The target is a DUF1850 domain-containing protein from Alphaproteobacteria.

Target sequence: MNVCLLAGVLYTLSWTHSVEKVTWEEDWRVSKGRLVLVEARIQGSGAGMEPGEDAVLKNGFWRWRPKIPPLDRLILTQSYYATDYRLCWLGECHAMSDLAPDAPTVELTACP

Starting minibinder: MTVKEILERNPKVKFESSYVGPEPVEVEAFINPDSVDPNAKEGDVVLFLVEYKDKDGNVYVFFVEAIVKDGELEVLNARLLQ

Computed backbone of the complex, before any changes:
Amino acid sequence: MNVCLLAGVLYTLSWTHSVEKVTWEEDWRVSKGRLVLVEARIQGSGAGMEPGEDAVLKNGFWRWRPKIPPLDRLILTQSYYATDYRLCWLGECHAMSDLAPDAPTVELTACP
Amino acid sequence: MTVKEILERNPKVKFESSYVGPEPVEVEAFINPDSVDPNAKEGDVVLFLVEYKDKDGNVYVFFVEAIVKDGELEVLNARLLQ
């Protein structure tokens, strides 16, 4: 199942880490038909997970700009690490299971 | 210990994947050293790419998030790119 992202829109992908029980957030946007990870955030709950030297703790989350190159796609499935992906844009949040019902695997891509 | 030093000792990472087949399996794959911050150190979260080739010759590329812990990279998430 495919969910496509619109250019000019900021998307937040979030999930709760299944072992550490802290929230992860990632801001994604489209550039030149590819997915760009703009910012990563990890809830600062005292779990000992801190990003590197450029990270800033703000509003209860560690925030930094990862150096991952633009990606053609990102494939999400339930896993040991994450079972509850949510995608938020334009002020609203949707469970991935609502966006792609009955799909065990969701592929994120740029909309054509 | 920095990620550069960790990779010099062991350039592979292990993690559980539900992407390779119908059942979860343990994957051990080489880290692409050009995809990770070599200066990250204990307590830092790093993001990087790995390539896994299964016994049938299928190639998988994963986007991996890990924490530097006790001289190793402990995987926190792994998501498929292809």

All structures and effects on binding described here are computational predictions, and none has been measured.

What does V36I/I67V do to a binder whose Val36 has no lasting target contact and whose Ile67 rests against the target's Met49? Predicted binding is reduced, so the starting design remains the parent, the best design so far and the basis for the next candidate. The edited binder adopts a different pose, with Val67 against target Tyr81. Shortening residue 67 may loosen the fit at Met49, but neither edit is tested alone.

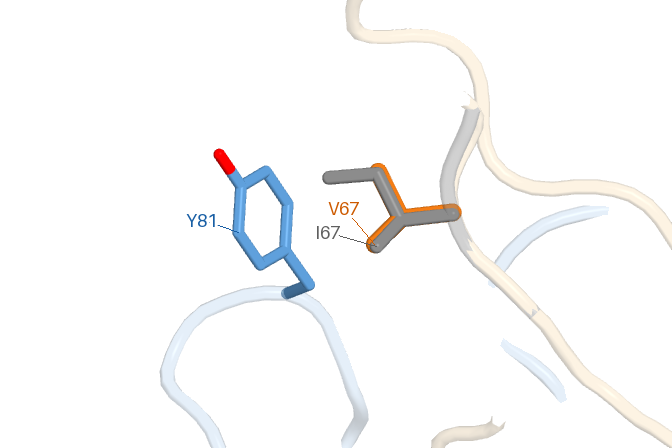
I67V near target Tyr81, with the old binder laid onto the new pose; close-ups show old side chains in gray, new ones in orange and target residues in blue. Here and below, any dashes link polar atoms that lie close in one sampled model; the text goes by what most predictions agree on, which may be fewer bonds.

Binder Phe63 lies against the target's Trp28, Leu37 and Ile68, so what follows from F63L? Predicted binding is greatly improved, and this candidate becomes the parent. Leu63 keeps Trp28 and Ile68 but lets go of Leu37. Elsewhere, binder Ser18 and Arg79 gain contacts with target Ser79 and Tyr85, respectively, while binder Leu47 leaves Ile68. A smaller hydrophobic side chain may let the whole interface settle more comfortably.

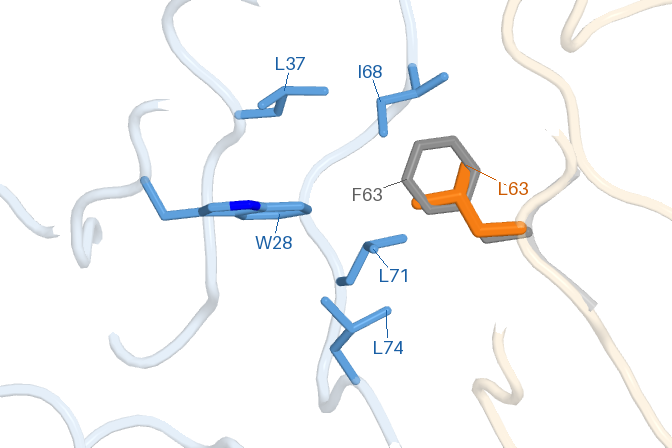
F63L among target Trp28, Leu37, Ile68, Leu71 and Leu74.

How does E16Y/Y19M/D44G/L63I fare? In the parent, Glu16 meets target Tyr80 and Tyr81, Tyr19 lies along target Ile75 to Thr77, Asp44 hydrogen-bonds to target Gly52, and Leu63 touches target Trp28 and Ile68. Predicted binding is sharply reduced, and the binder cannot be placed reliably. Losing Tyr19's hydrogen bonds could contribute, though any of the edits may be responsible.

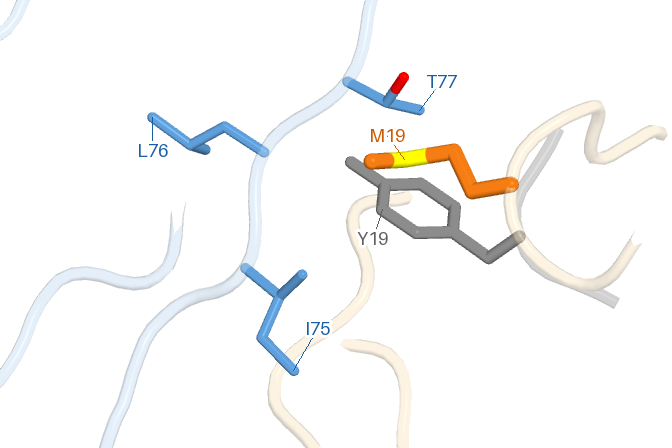
Y19M laid onto the parent's pose, beside target Ile75, Leu76 and Thr77.

What happens with L47P/E65Y, given that binder Leu47 touches target Trp64 and Pro66, and binder Glu65 sits against target Trp15 and Trp24, near the like-charged Glu26? Predicted binding is greatly reduced, with no dependable pose. Proline lacks a backbone amide hydrogen and may disrupt its strand, while tyrosine may crowd the tryptophans.

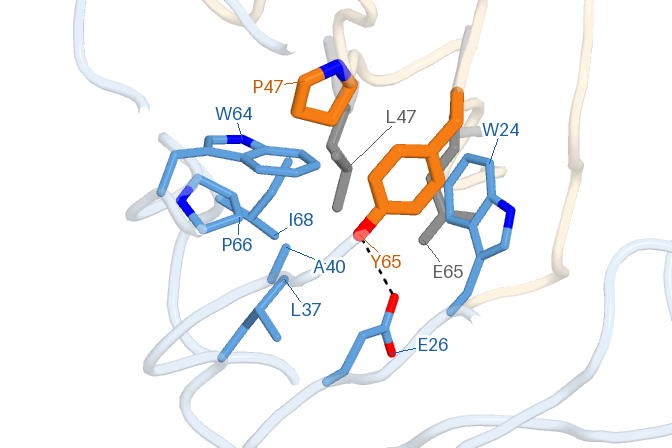
E65Y and L47P, with target residues including Trp24, Glu26, Trp64 and Pro66.

What comes of E16H/D44Y/L76Y/N77A? Binder Glu16 contacts target Tyr80 and Tyr81, and binder Asp44 contacts target Gly52. The binder's Leu76 meets target His17 and Trp24, while its Asn77 touches Tyr81 and hydrogen-bonds to target Tyr85. This combination leaves predicted binding much reduced and the pose uncertain. Added bulk and the loss of the asparagine's hydrogen bond are both plausible causes.

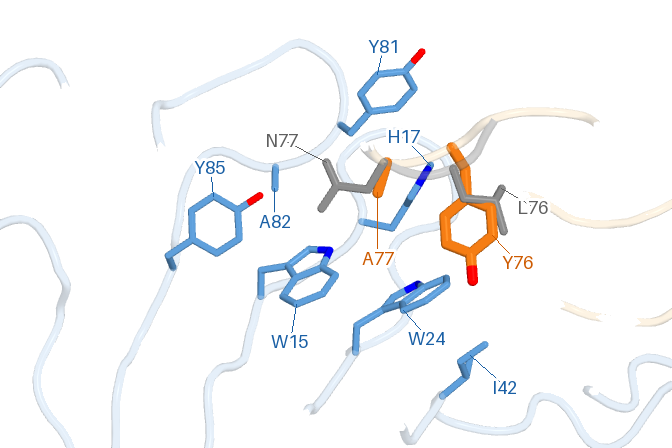
L76Y and N77A laid onto the parent's pose, near target His17, Trp24, Tyr81 and Tyr85.

How does F15L/Y19W/L76V/L81E compare with the parent? There, Phe15 grazes target Tyr81, Tyr19 hydrogen-bonds to the target backbone at Ile75 and Thr77, Leu76 meets target His17 and Trp24, and Leu81 touches target Leu71 and Leu74. Predicted binding is strongly reduced. Trp19 still touches the target but makes neither hydrogen bond, and Glu81 gives up Leu74 to bond with the backbone of target Asp72, near a like charge. Either change could be costly, whereas Leu15 and Val76 largely preserve the old contacts.

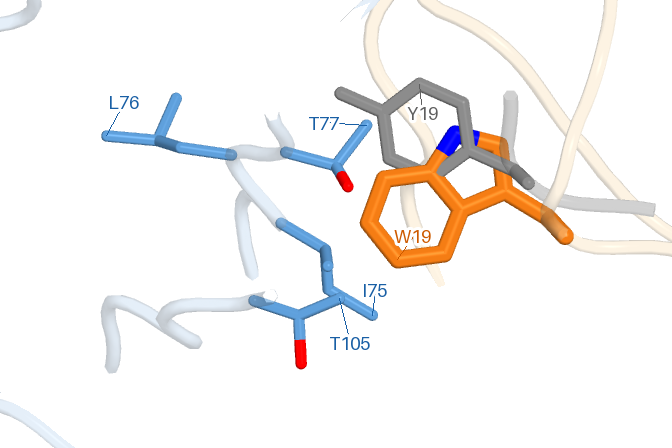
Y19W beside target Ile75, Leu76, Thr77 and Thr105.

What is the effect of D44Y/V45F/E65F/N77I? The parent's Asp44 bonds to target Gly52, its Val45 nestles among target Trp24, Ile42, Pro51 and Trp64, its Glu65 touches target Trp15 and Trp24, and its Asn77 meets target Tyr81 and Tyr85. Predicted binding is greatly reduced, and no trustworthy pose emerges. Two new phenylalanines may overfill the space around Trp24, although polar contacts at positions 44 and 77 are also at stake.

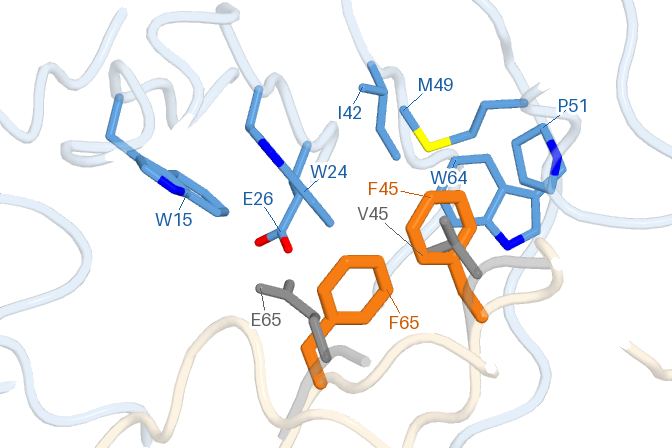
V45F and E65F laid onto the parent's pose, among target Trp15, Trp24, Ile42 and Trp64.

Binder Leu63 touches target Trp28 and Ile68, and binder Leu80 lies against target Ile75, bonded backbone to backbone. Where does L63Q/L80I lead? Predicted binding is steeply reduced, leaving the binder's placement unresolved. A polar glutamine probably suits the hydrophobic patch poorly, but the altered branching at position 80 may also matter.

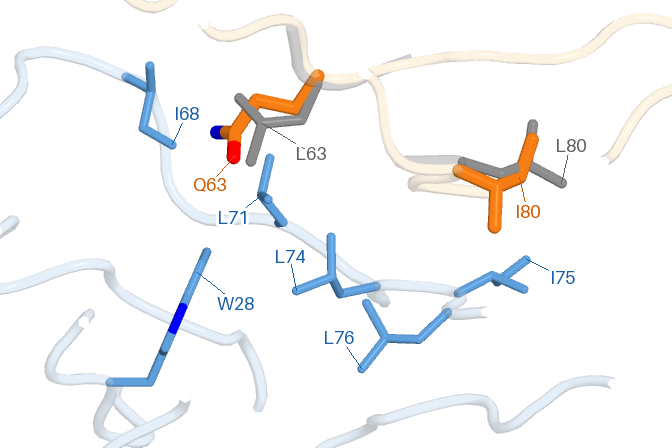
L63Q and L80I laid onto the parent's pose, near target Trp28, Ile68 and Ile75.

What about L76F alone, where the binder's leucine touches target Trp24 and hydrogen-bonds through its backbone to target His17? Predicted binding is greatly reduced. Phe76 contacts the target's His17, Trp24 and Met49, but the hydrogen bond is gone. The rigid ring may push the binder's backbone out of position, a cost that extra packing apparently does not repay.

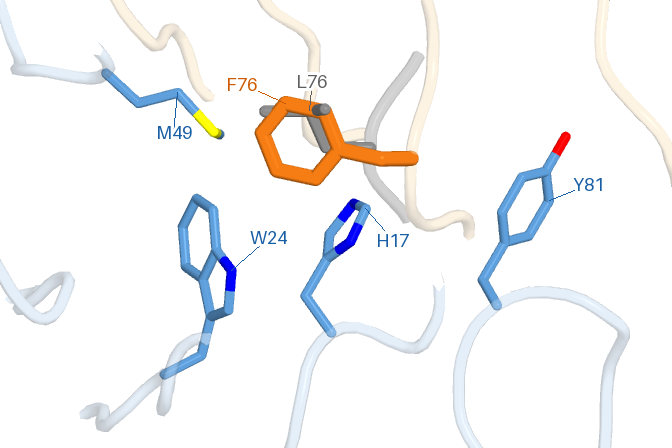
L76F among target His17, Trp24, Met49 and Tyr81.

Binder Tyr19 lies along target Ile75, Leu76 and Thr77, hydrogen-bonding to the backbone of the first and last. What does Y19L change? Predicted binding is sharply reduced. Leu19 only brushes this stretch and forms neither bond, and nearby binder Glu16 and Ser18 lose their hold on target Ser79 to Tyr81. Tyrosine's reach and hydroxyl group seem to anchor this part of the binder, which also fits the candidates carrying methionine or tryptophan here.

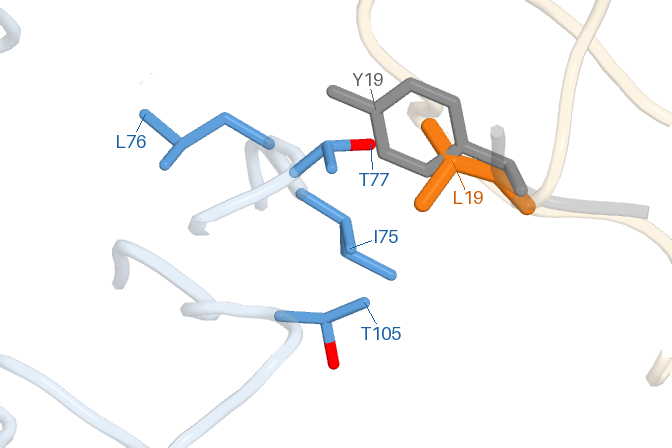
Y19L beside target Ile75, Leu76, Thr77 and Thr105.

How does R79I turn out, when binder Arg79 lies against target Trp15, Leu74, Leu76 and Tyr85 and forms a salt bridge with target Glu26? The edit leaves predicted binding much reduced. Ile79 keeps the two leucines but loses both aromatic partners and the salt bridge. Hydrophobic character alone appears insufficient in a site that also offers a negative charge.

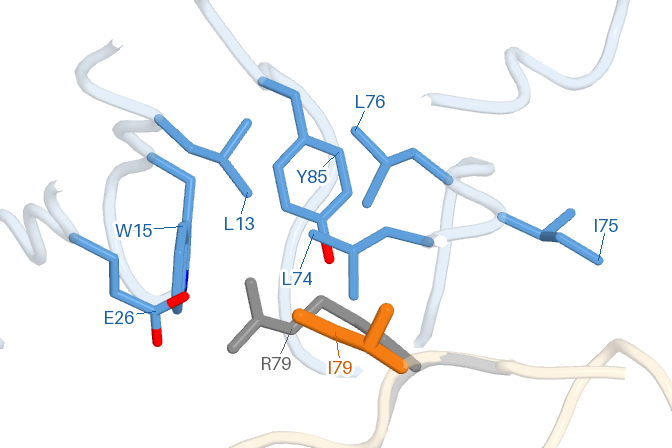
R79I with target Trp15, Glu26, Leu74, Leu76 and Tyr85.

What if R79W puts a large aromatic ring in place of that arginine, with its packing and its bridge to target Glu26? Predicted binding is again greatly reduced, this time without a reliable pose. Tryptophan offers plenty of surface, but it cannot pair charges with the glutamate and may be too broad for the space.

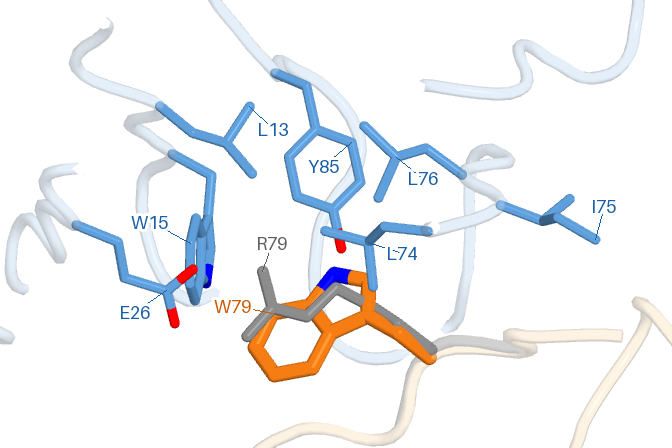
R79W laid onto the parent's pose, with target Trp15, Glu26, Leu74 and Tyr85.

And what if R79S gives the same site, beside target Trp15 and Glu26, a small polar residue? Predicted binding is heavily reduced, and the pose is uncertain. Serine is uncharged and probably too short to replace the packing. Together, these replacements suggest that arginine serves twice, with a long stem against hydrophobic residues and a positive tip at Glu26.

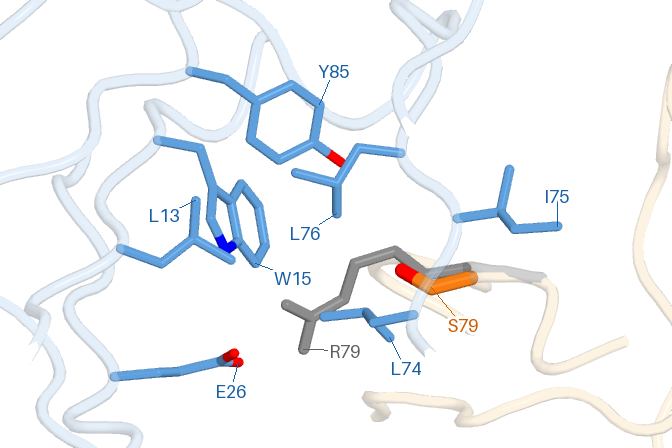
R79S with target Trp15, Glu26, Leu74, Leu76 and Tyr85.

Binder Val75 rests on target Tyr81, so what does lengthening it with V75M do? Predicted binding is greatly reduced. The pose shifts, Met75 only skims Tyr81, and binder Glu16 and Ser18 lose their contacts with the same target loop. Compact valine may set a spacing on which these other contacts depend.

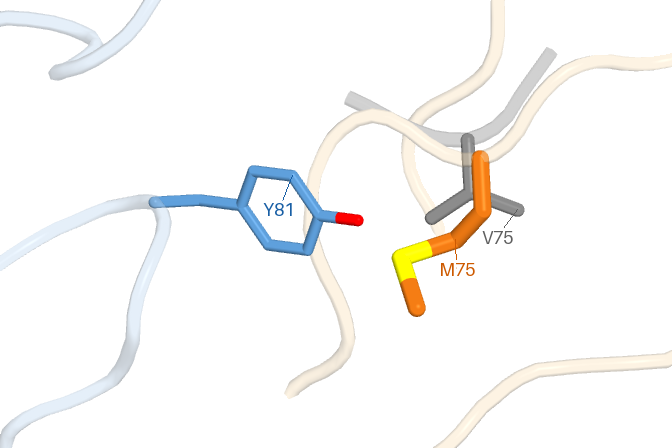
V75M beside target Tyr81.

How does S18D/E65D/L76K/L80M fare? In the parent, Ser18 touches target Ser79, Glu65 touches target Trp15 and Trp24 near Glu26, Leu76 meets target His17 and Trp24, and Leu80 pairs with target Ile75. Predicted binding is improved, and all four edits pass into the new parent. Lys76 keeps the His17 bond and Trp24 contact, reaches target Met49, and adds a salt bridge with target Glu20. Asp18 gains a hydrogen bond to the backbone of target Tyr80. Asp65 leaves Trp15 but stays near Glu26, and Met80 behaves much as leucine does. The new polar contacts are a likely explanation, though no single edit can take the credit.

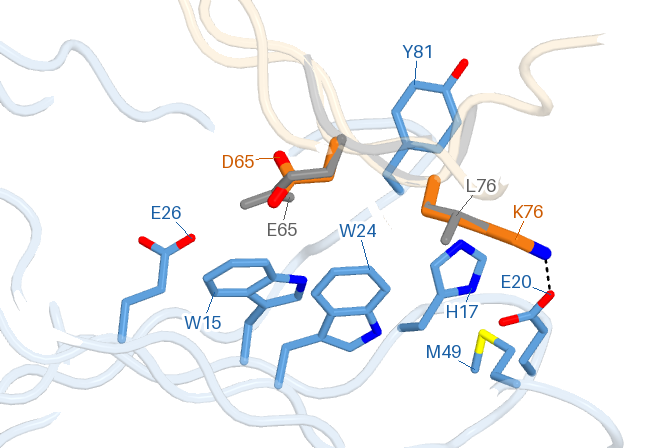
L76K and E65D among target His17, Glu20, Trp24, Glu26 and Met49.

What follows from S17N/F30E, when neither binder Ser17, in a loop, nor binder Phe30, in a strand, consistently touches the target? Predicted binding is improved, making this candidate the parent. Neither new residue makes a lasting target contact, although binder Lys76 now also presses against target His17. The contacts do not clearly explain the gain.

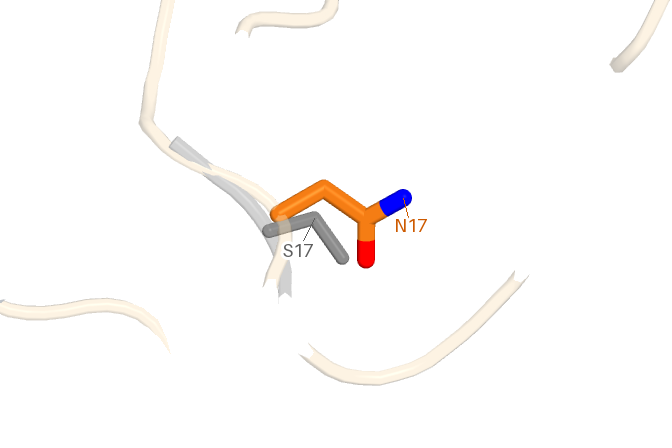
S17N, with no target residue close enough to be drawn.

What does D18Y/K41R/D44H/N77E bring? The parent's Asp18 holds target Ser79 and Tyr80, its Lys41 forms a salt bridge with target Glu53, its Asp44 bonds to target Gly52, and its Asn77 meets target Trp15, Tyr81 and Tyr85. Predicted binding is strongly reduced. Tyr18 merely grazes target Thr77, Arg41 makes no lasting contact, His44 touches target Pro51 and Gly52 without the hydrogen bond, and Glu77 retains only the bond to Tyr85. Binder Glu16 also comes away, so a looser grip around Tyr80 and Tyr81 may account for much of the loss.

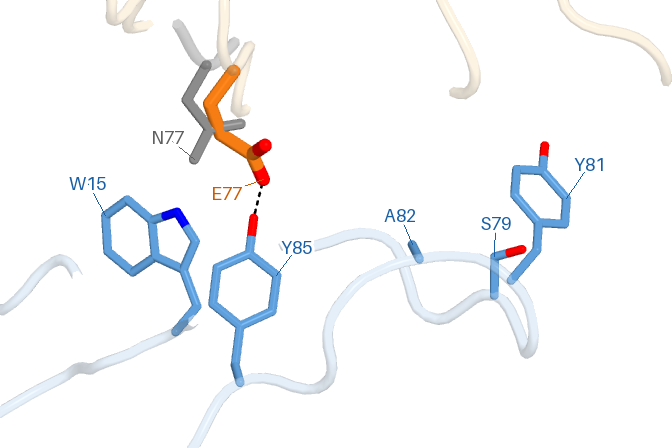
N77E near target Trp15, Ser79, Tyr81, Ala82 and Tyr85.

How does E16D/K41E compare, given that binder Glu16 contacts target Tyr80 and Tyr81 and binder Lys41 pairs with target Glu53? Predicted binding is reduced, and the parent is kept. Asp16 preserves the old contacts, but Glu41 loses the salt bridge, and binder Lys76 no longer presses against target His17. The charge reversal is the likelier cause, although it is not tested alone.

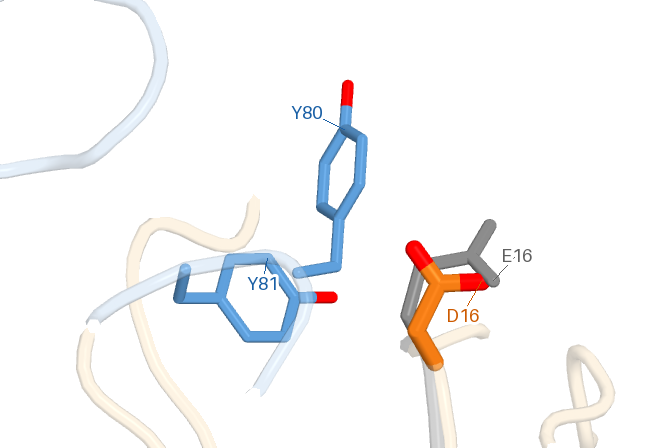
E16D beside target Tyr80 and Tyr81.

The best design overall carries S17N/S18D/F30E/F63L/E65D/L76K/L80M, and its predicted binding is greatly improved over the start, with a confidently modelled interface.

Final sequence: MTVKEILERNPKVKFENDYVGPEPVEVEAEINPDSVDPNAKEGDVVLFLVEYKDKDGNVYVFLVDAIVKDGELEVKNARMLQ

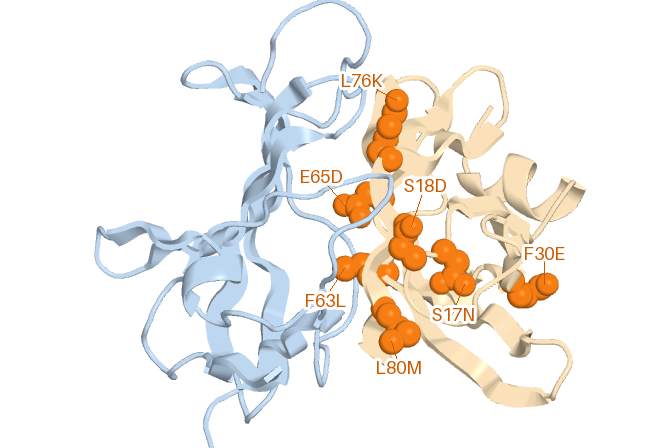
The final complex, with the target in pale blue, the binder in pale orange and side chains that differ from the start as orange spheres.

Against this target, the predictions favor an interface built around binder residues 75 to 81. Position 75 suits a compact valine against target Tyr81, and position 79 calls for arginine, which combines hydrophobic packing with a salt bridge to target Glu26. Position 76 accommodates leucine or lysine with its backbone bonded to target His17, and lysine also reaches target Glu20. The best design further keeps Asn77 bonded to target Tyr85, the backbone of residue 80 paired with target Ile75, and Leu81 against target Leu71 and Leu74, though these positions are only varied alongside others.

Beyond that strand, the predictions favor binder Tyr19 for bonding to the target backbone, and leucine over phenylalanine at position 63, beside target Trp28 and Ile68. More tentatively, they support a short acidic residue at binder position 18 near target Tyr80, and lysine at 41 opposite target Glu53. They argue against replacing binder Tyr19 or Arg79, lengthening residue 75 or placing an aromatic ring at 76. The combined edits also suggest avoiding proline in the strand at 47, a polar residue at 63, and bulky rings at 45 and 65.